# Designing a minibinder for an Arabidopsis heat shock protein

The target was the 15.4 kDa class V heat shock protein of *Arabidopsis thaliana*.

Target sequence: MDFQTIQVMPWEYVLASQSLNNYQENHVRWSQSPDSHTFSVDLPGLRKEEIKVEIEDSIYLIIRTEATPMSPPDQPLKTFKRKFRLPESIDMIGISAGYEDGVLTVIVPKRIMTRRLIDPSDVPESLQLLARAA

Starting binder sequence: SPRLRRRRARRYLLQFMKNYKKGQKRRALAALRRLEALPGLSPAARRMARLARAFARGRASEARFMASVQRFLAAQQEADENEVEEFGKPEEEQ

Here is the predicted structure of the unmutated complex.
């Protein structure tokens, strides 16, 4: 008998936890268009408030889960945390995210190198569409 | 990729555990051989694989093996969470 107390997970707990709620293995789909990069990932069964999309050091995009006061305390929150280096030449301020039908989508606009006088009525339609994504 | 390698190690461990618990020892040992054969195992993965083999041979307790599983899974989680991924690699083979 060891003199130390070791917290040992039950064999069945390990098998169940790795089979049922392992979002961490979900594929993050990336695509791009001339105007933007789009990330998407299946995260079914969460509330919007349990998903955080963060920018760290103006360099990294972090997608993670976090329990809220409304989260059931007797159930482990499904976990996900991935960290991505942002590409160069992006519009950091224009980054947006939406969560619908169990899918998180993050849109990262590309920087447009256009020099012109901006009138609010001249805002490109693509930027208006990105602003409405959530 | 590092994430894919970590996933393979995890999957072989779970195959070993599942089959061993079902009494399917031949299938369990086959999964363990595949785990042992993976290149580039982390130190935690190598220790866990050694203890899995020792446990299967009756030379290590179940508790000692499971403690190594816990440490391996924690290290896997930390590595997955701290890996910095680049945009532009979404089609990597899974």
């Amino acid at each position: 008998m060891d003199f130390q107390t070791i917290q040992v997970m039950p064999w069945e707990y390990v098998l169940a936890s790795q089979s049922l709620n392992n979002y961490q293995e979900n594929h993050v789909r990336w695509s791009q268009s001339p105007d933007s990069h789009t990330f998407s990932v299946d995260l079914p069964g969460l509330r919007k408030e349990e998903i955080k999309v963060e920018i760290e050091d103006s360099i990294y995009l972090i997608i993670r889960t976090e329990a809220t006061p409304m989260s059931p305390p007797d159930q482990p929150l499904k976990t996900f945390k991935r960290k991505f280096r942002l590409p160069e030449s992006i519009d950091m301020i224009g980054i947006s995210a939406g969560y619908e039908d169990g899918v998180l989508t993050v849109i990262v606009p590309k920087r447009i190198m256009t020099r012109r006088l901006i009138d609010p009525s001249d805002v490109p339609e693509s930027l208006q569409l990105l602003a409405r994504a959530a | 990729s590092p994430r894919l390698r970590r996933r393979r190690a995890r999957r072989y461990l779970l195959q070993f555990m599942k089959n061993y618990k079902k009494g399917q020892k031949r299938r369990a040992l086959a999964a363990l051989r595949r785990l042992e054969a993976l290149p580039g195992l982390s130190p935690a993965a190598r220790r866990m694989a050694r203890l899995a083999r020792a446990f299967a041979r009756g030379r290590a307790s179940e508790a000692r093996f499971m403690a190594s599983v816990q440490r391996f899974l924690a290290a896997q989680q930390e590595a997955d969470e701290n890996e910095v991924e680049e945009f532009g690699k979404p089609e990597e083979e899974q």

All structures and binding outcomes described here were predicted by computation, and none was measured in an experiment.

## The binder's C-terminal tail

Trial 1 put proline in place of binder Phe87 and glutamate in place of both Gly88 and Pro90, and predicted affinity stayed about the same. The smaller proline kept most of the phenylalanine's partners but lost target Leu61, while Glu90 formed hydrogen bonds to target His27 and the backbone of target Trp30. The gains and losses may have balanced.

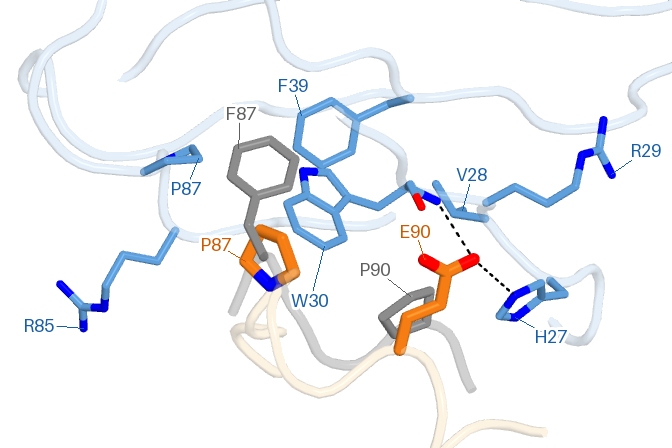
Proline in place of Phe87 and glutamate in place of Pro90 near target His27, Trp30 and Phe39, with old side chains gray, new ones orange and target residues blue. Only one of the repeated predictions is pictured each time, with dashes for its possible hydrogen bonds; the text follows the consensus of the predictions, so the two can differ.

Trial 2, with tyrosine in place of Glu86 and glutamate in place of Gly88, was predicted to bind about as tightly as the start. Tyrosine gave up a salt bridge to target Arg85 but lay against that residue, as aromatic rings often do with arginine. Glu88 only grazed target Trp30.

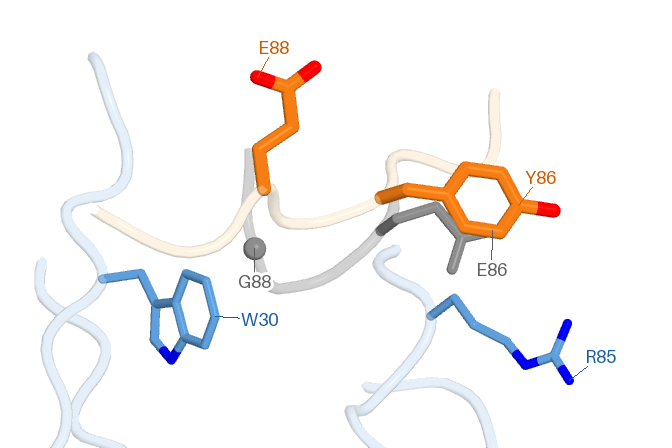
Tyrosine in place of Glu86 and glutamate in place of Gly88, with target Trp30 and Arg85.

## The helices facing target Trp11 and Glu25

Trial 3 introduced aspartate in place of Glu62 and leucine in place of Met66, with no clear change in expected affinity. In helix 4, residue 62 shifted from target Trp11 to Met9. Residue 66 kept target Trp11 and traded Val8 and Val14 for Met9 and Pro10, apparently an even exchange of nonpolar partners.

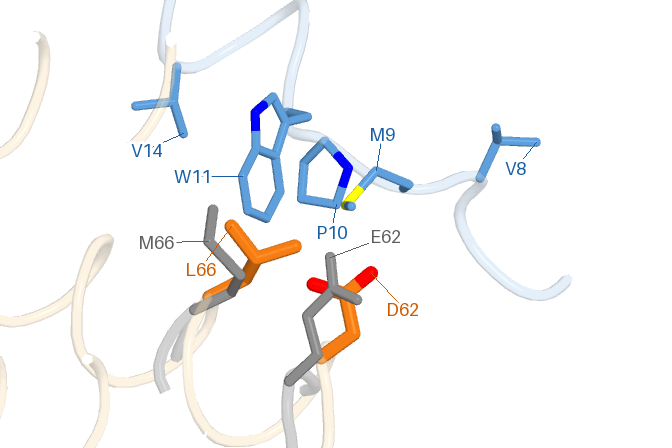
Aspartate in place of Glu62 and leucine in place of Met66, near target Met9, Pro10 and Trp11.

In trial 4, histidine in place of Arg7 left predicted binding essentially unchanged. This helix 1 position stayed against target Glu25 and gained a hydrogen bond to it, while binder Arg11 and Glu86 lost their salt bridges.

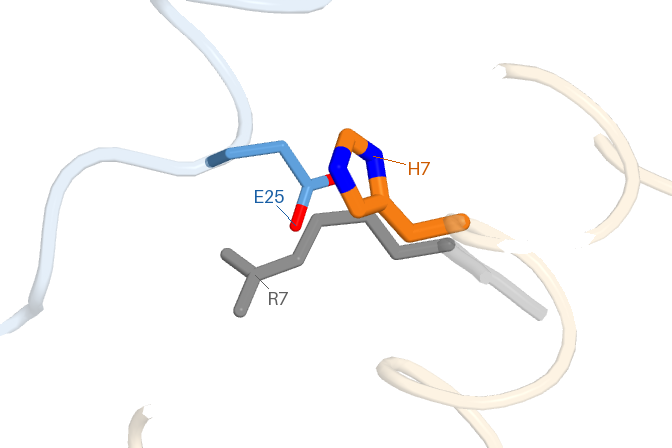
Histidine in place of Arg7, beside target Glu25.

## Side chains along the tail and helices

Trial 5 combined methionine in place of Val84, tryptophan in place of Phe87 and tyrosine in place of Gly88, and was predicted to bind far more weakly. No reliable arrangement of the complex emerged. Val84 had rested against target Tyr60, Lys83 and Arg85, and Phe87 in a nonpolar patch around target Trp30 and Phe39. Larger side chains may not have fitted, though no single replacement could be blamed.

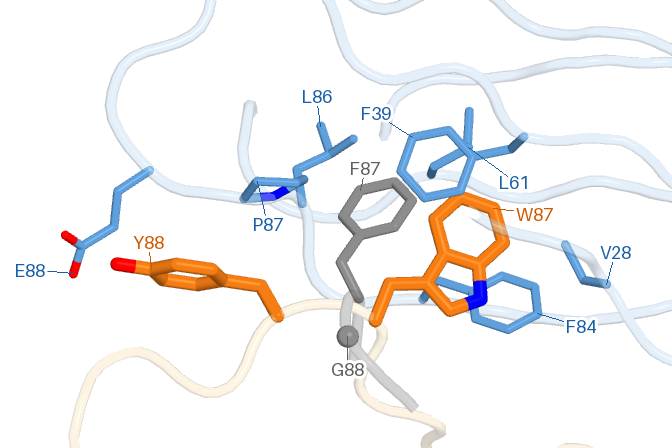
Tryptophan in place of Phe87 and tyrosine in place of Gly88, with target Phe39, Leu61 and Phe84.

Trial 6 used tryptophan in place of Arg3, histidine in place of Arg10 and tryptophan in place of Met17, which together were expected to reduce affinity greatly. The binder could not be placed with confidence. Possible causes included losing Arg10's salt bridge to target Glu25 and crowding target Trp11 and Val14, which Met17 had touched.

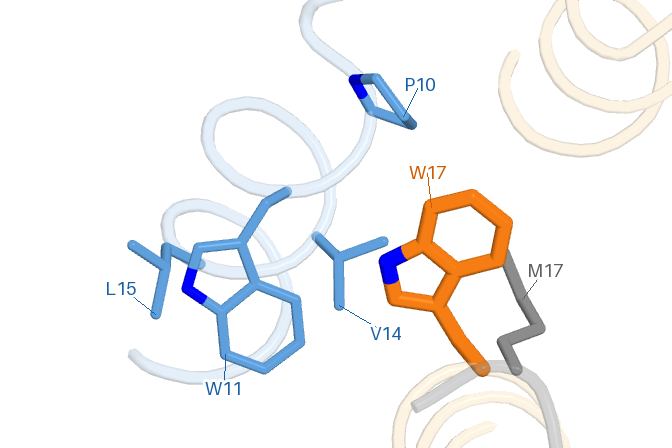
Tryptophan in place of Met17, with target Trp11, Val14 and Leu15.

With alanine in place of Arg33 and glutamate in place of both Gln77 and Gly88, trial 7 was predicted to bind much as before. All three positions made at most glancing contact before and after, which probably limited their influence. The starting binder remained the best design so far.

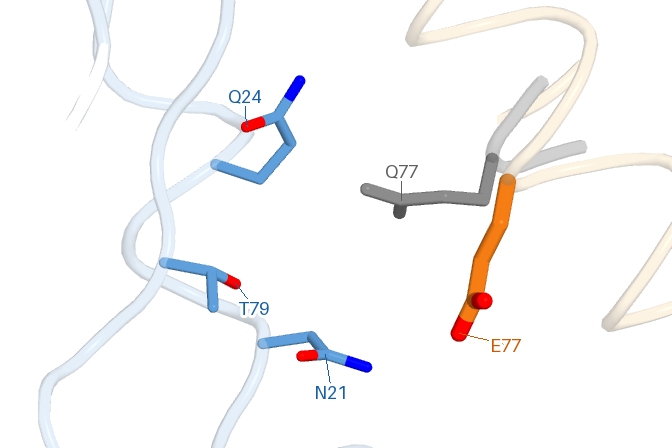
Glutamate in place of Gln77, near target Asn21, Gln24 and Thr79.

Trial 8 put methionine in place of both Pro90 and Glu91 and was predicted to bind slightly more tightly. Where proline had met only target Trp30, Met90 also reached target Val28 and Phe84, and Met91 brushed the same tryptophan. The flexible side chains plausibly covered more nonpolar surface, and both were carried forward.

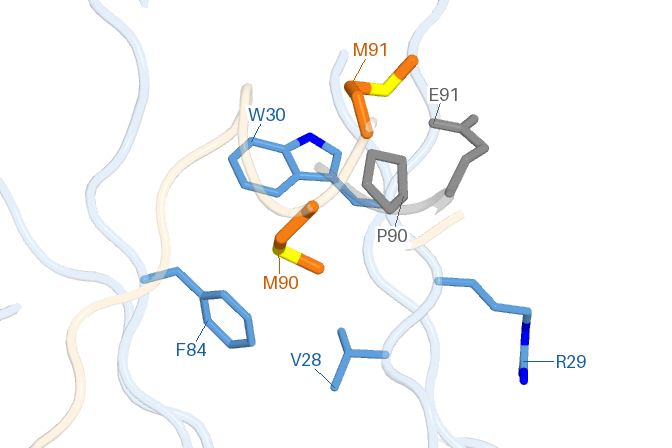
Methionine in place of Pro90 and Glu91, with target Val28, Trp30 and Phe84.

## Helix 4 and the tail near target Trp30

Threonine in place of Ser68, in trial 9, was expected to enhance affinity slightly and was kept. Neither side chain made steady contact with the target, so the effect was presumably indirect. Nearby, binder Gln70 gained a contact with target Val14 as binder Met17 lost one.

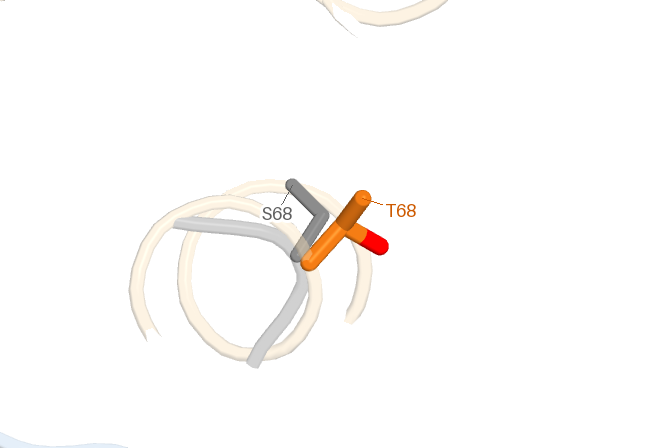
Threonine in place of binder Ser68, with no target residue close enough to draw.

Trial 10 brought glutamate in place of Ala63, tyrosine in place of Glu86 and proline in place of Phe87. It was predicted to bind more tightly and became the best design so far. Glu63 lightly touched target Val8, and Tyr86 lay against target Arg85 without the former salt bridge. The new proline kept target Trp30 and target Pro87 but lost His37 and Phe39. These contacts did not explain the gain, and both tail replacements had earlier appeared in neutral combinations.

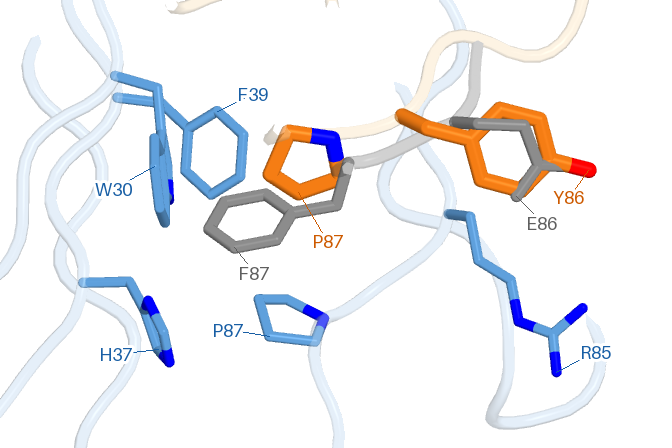
Tyrosine in place of Glu86 and proline in place of Phe87, with target Trp30, Phe39 and Arg85.

Trial 11 tested serine in place of Ala9, glutamate in place of Gly88 and proline in place of Met90. Predicted affinity hardly moved, and the set was not kept. Residue 9 stayed clear of the target, Glu88 grazed target Trp30, and residue 90 lost its nonpolar contacts. New contacts from helix 4 to target Met1 and Ile6 may have compensated.

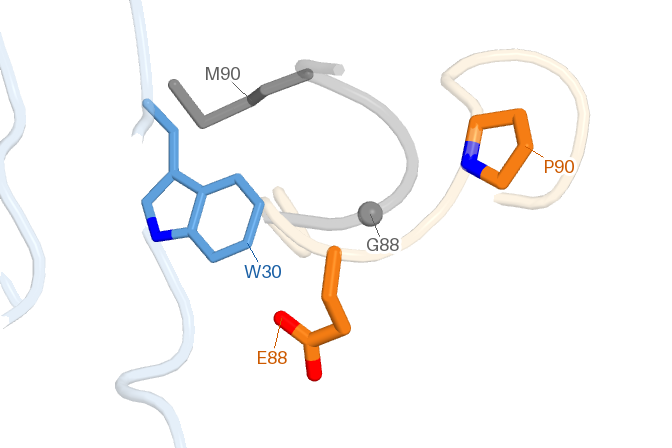
Glutamate in place of Gly88 and proline in place of Met90 near target Trp30, with the old binder laid onto the new pose.

## Helix 1 and the contacts with the target's strands

Trial 12, with glutamine in place of Arg3, histidine in place of Arg7 and tryptophan in place of Lys18, was predicted to bind far more weakly than the best design so far. Gln3 removed a like-charge pairing with target Arg82, and Trp18 still touched target Leu15. However, binder residues 7 and 10 lost their salt bridges to target Glu25 and met target Asn22 instead. Since His7 alone had been tolerated in trial 4, the loss of Arg10's bridge may have mattered more.

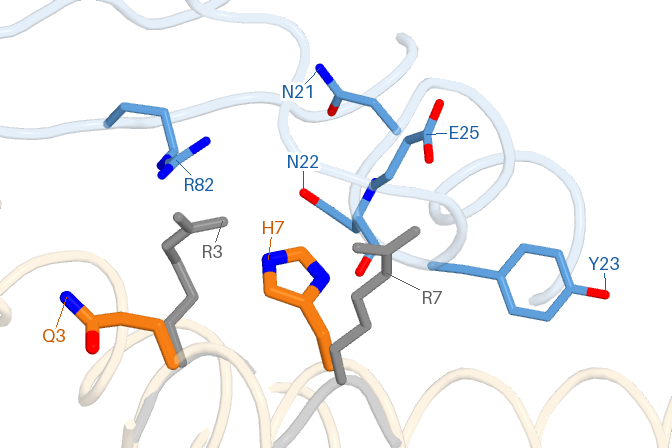
Glutamine in place of Arg3 and histidine in place of Arg7, with target Asn22, Glu25 and Arg82.

In trial 13, phenylalanine in place of Met66, tyrosine in place of Val84 and isoleucine in place of Met91 were expected to reduce affinity sharply. The complex could not be modelled reliably. Met66 had fitted against target Val8, Trp11 and Val14, where a rigid ring might be awkward. Val84 had also been enlarged in trial 5, suggesting limited room on the target's strands, although neither trial isolated it.

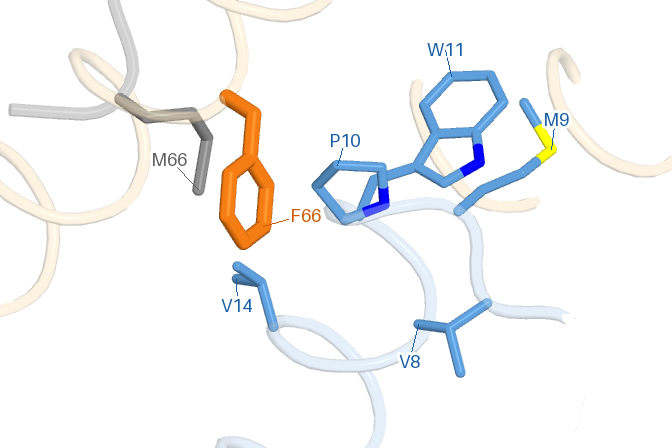
Phenylalanine in place of Met66, with target Val8, Trp11 and Val14.

## The target's N-terminal region

Trial 14 placed valine at the helix 4 position held by Ala67, with glutamate in place of Gly88 and proline in place of Met90. The design was predicted to bind more tightly, and all three replacements were carried forward. Like alanine, Val67 only brushed target Ile6 and Val8. Glu88 grazed target Trp30, the only one of methionine's partners that Pro90 retained. Trial 11 had shared these tail replacements without a gain, which pointed toward Val67 or the retention of Ala9, but the contacts offered no clear reason.

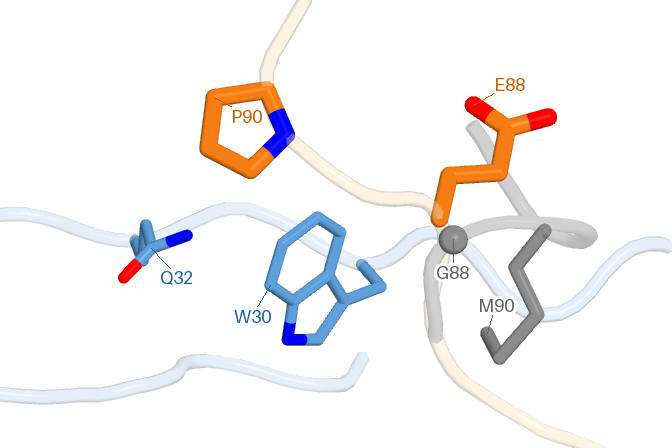
Glutamate in place of Gly88 and proline in place of Met90 near target Trp30 and Gln32, with the old binder laid onto the new pose.

Aspartate in place of Glu62, in trial 15, was expected to reduce affinity and was not kept. Both acids formed a hydrogen bond to target Trp11, but only glutamate also lay against it, probably thanks to its extra methylene group. Aspartate had been tolerated alongside Leu66 in trial 3, so its cost seemed to depend on the surrounding design.

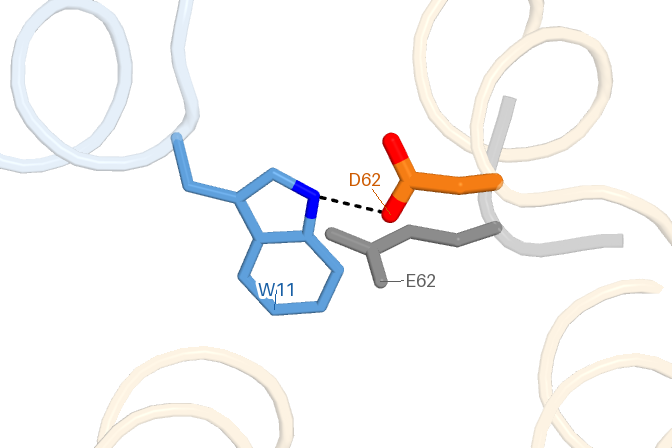
Aspartate in place of Glu62, beside target Trp11.

Trial 16 combined tyrosine in place of Arg10, serine in place of Leu14 and tyrosine in place of Met66, and was predicted to bind far more weakly. The binder sat differently on the target. Residue 10 lost its salt bridge to target Glu25, residue 14 left target Gln18, and residue 66 moved from target Trp11 and Val14 to Glu12, Tyr13 and Ala16. Together, the original side chains had probably helped position the helices.

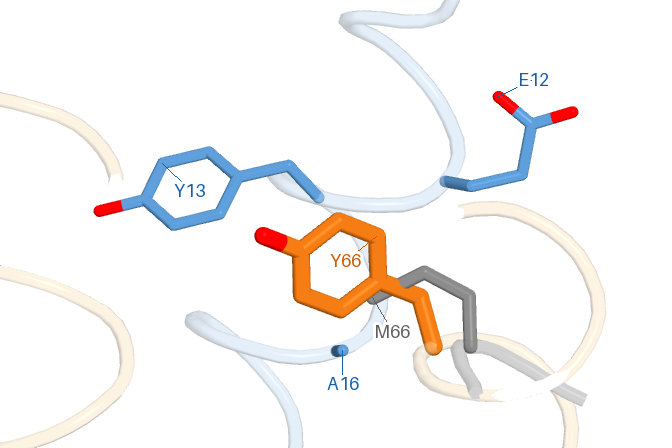
Tyrosine in place of Met66 near target Glu12, Tyr13 and Ala16, with the old binder laid onto the new pose.

## The whole interface

The overall best design came from trial 14 and was predicted to bind far more tightly than the start, with moderate confidence in its modelled interface. It carried Glu63, Val67, Thr68, Tyr86, Pro87, Glu88 and Met91, while position 90 had returned to proline.

Final binder sequence: SPRLRRRRARRYLLQFMKNYKKGQKRRALAALRRLEALPGLSPAARRMARLARAFARGRASEERFMVTVQRFLAAQQEADENEVEYPEKPMEEQ

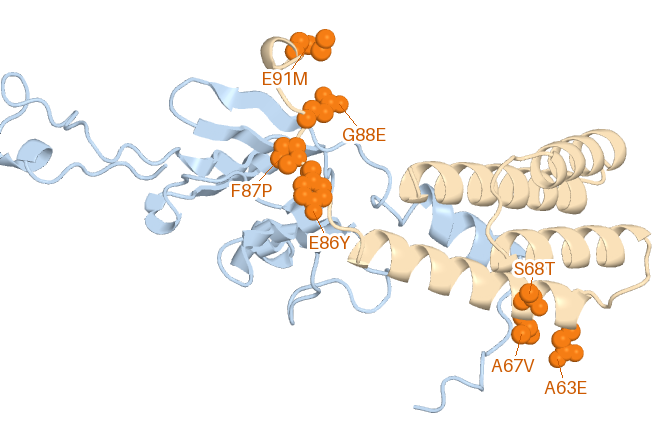
The final complex, with the target pale blue, the binder pale orange and the side chains that differ from the start as orange spheres.

The predictions favored a largely nonpolar cradle for target Trp11, built from binder Met17, Tyr20, Phe55, Phe65 and Met66 and edged by the long, charged Lys21 and Glu62. Along the helices, they favored keeping a positive Arg10 opposite target Glu25 and leucines 14 and 73 against target Gln18. Binder Glu63, Gln70 and Arg71 engaged the target's N-terminal loop.

In the tail, the favored design kept a compact Val84 beside Glu85, which formed a salt bridge with target Arg82 and backbone hydrogen bonds with target Lys83 and Arg85. An aromatic Tyr86 rested against target Arg85, and binder prolines 87 and 90 covered target Trp30. The predictions argued against shortening Glu62 in this design, and against combinations that broke Arg10's salt bridge or put bulkier side chains at binder positions 17, 66, 84 or 87.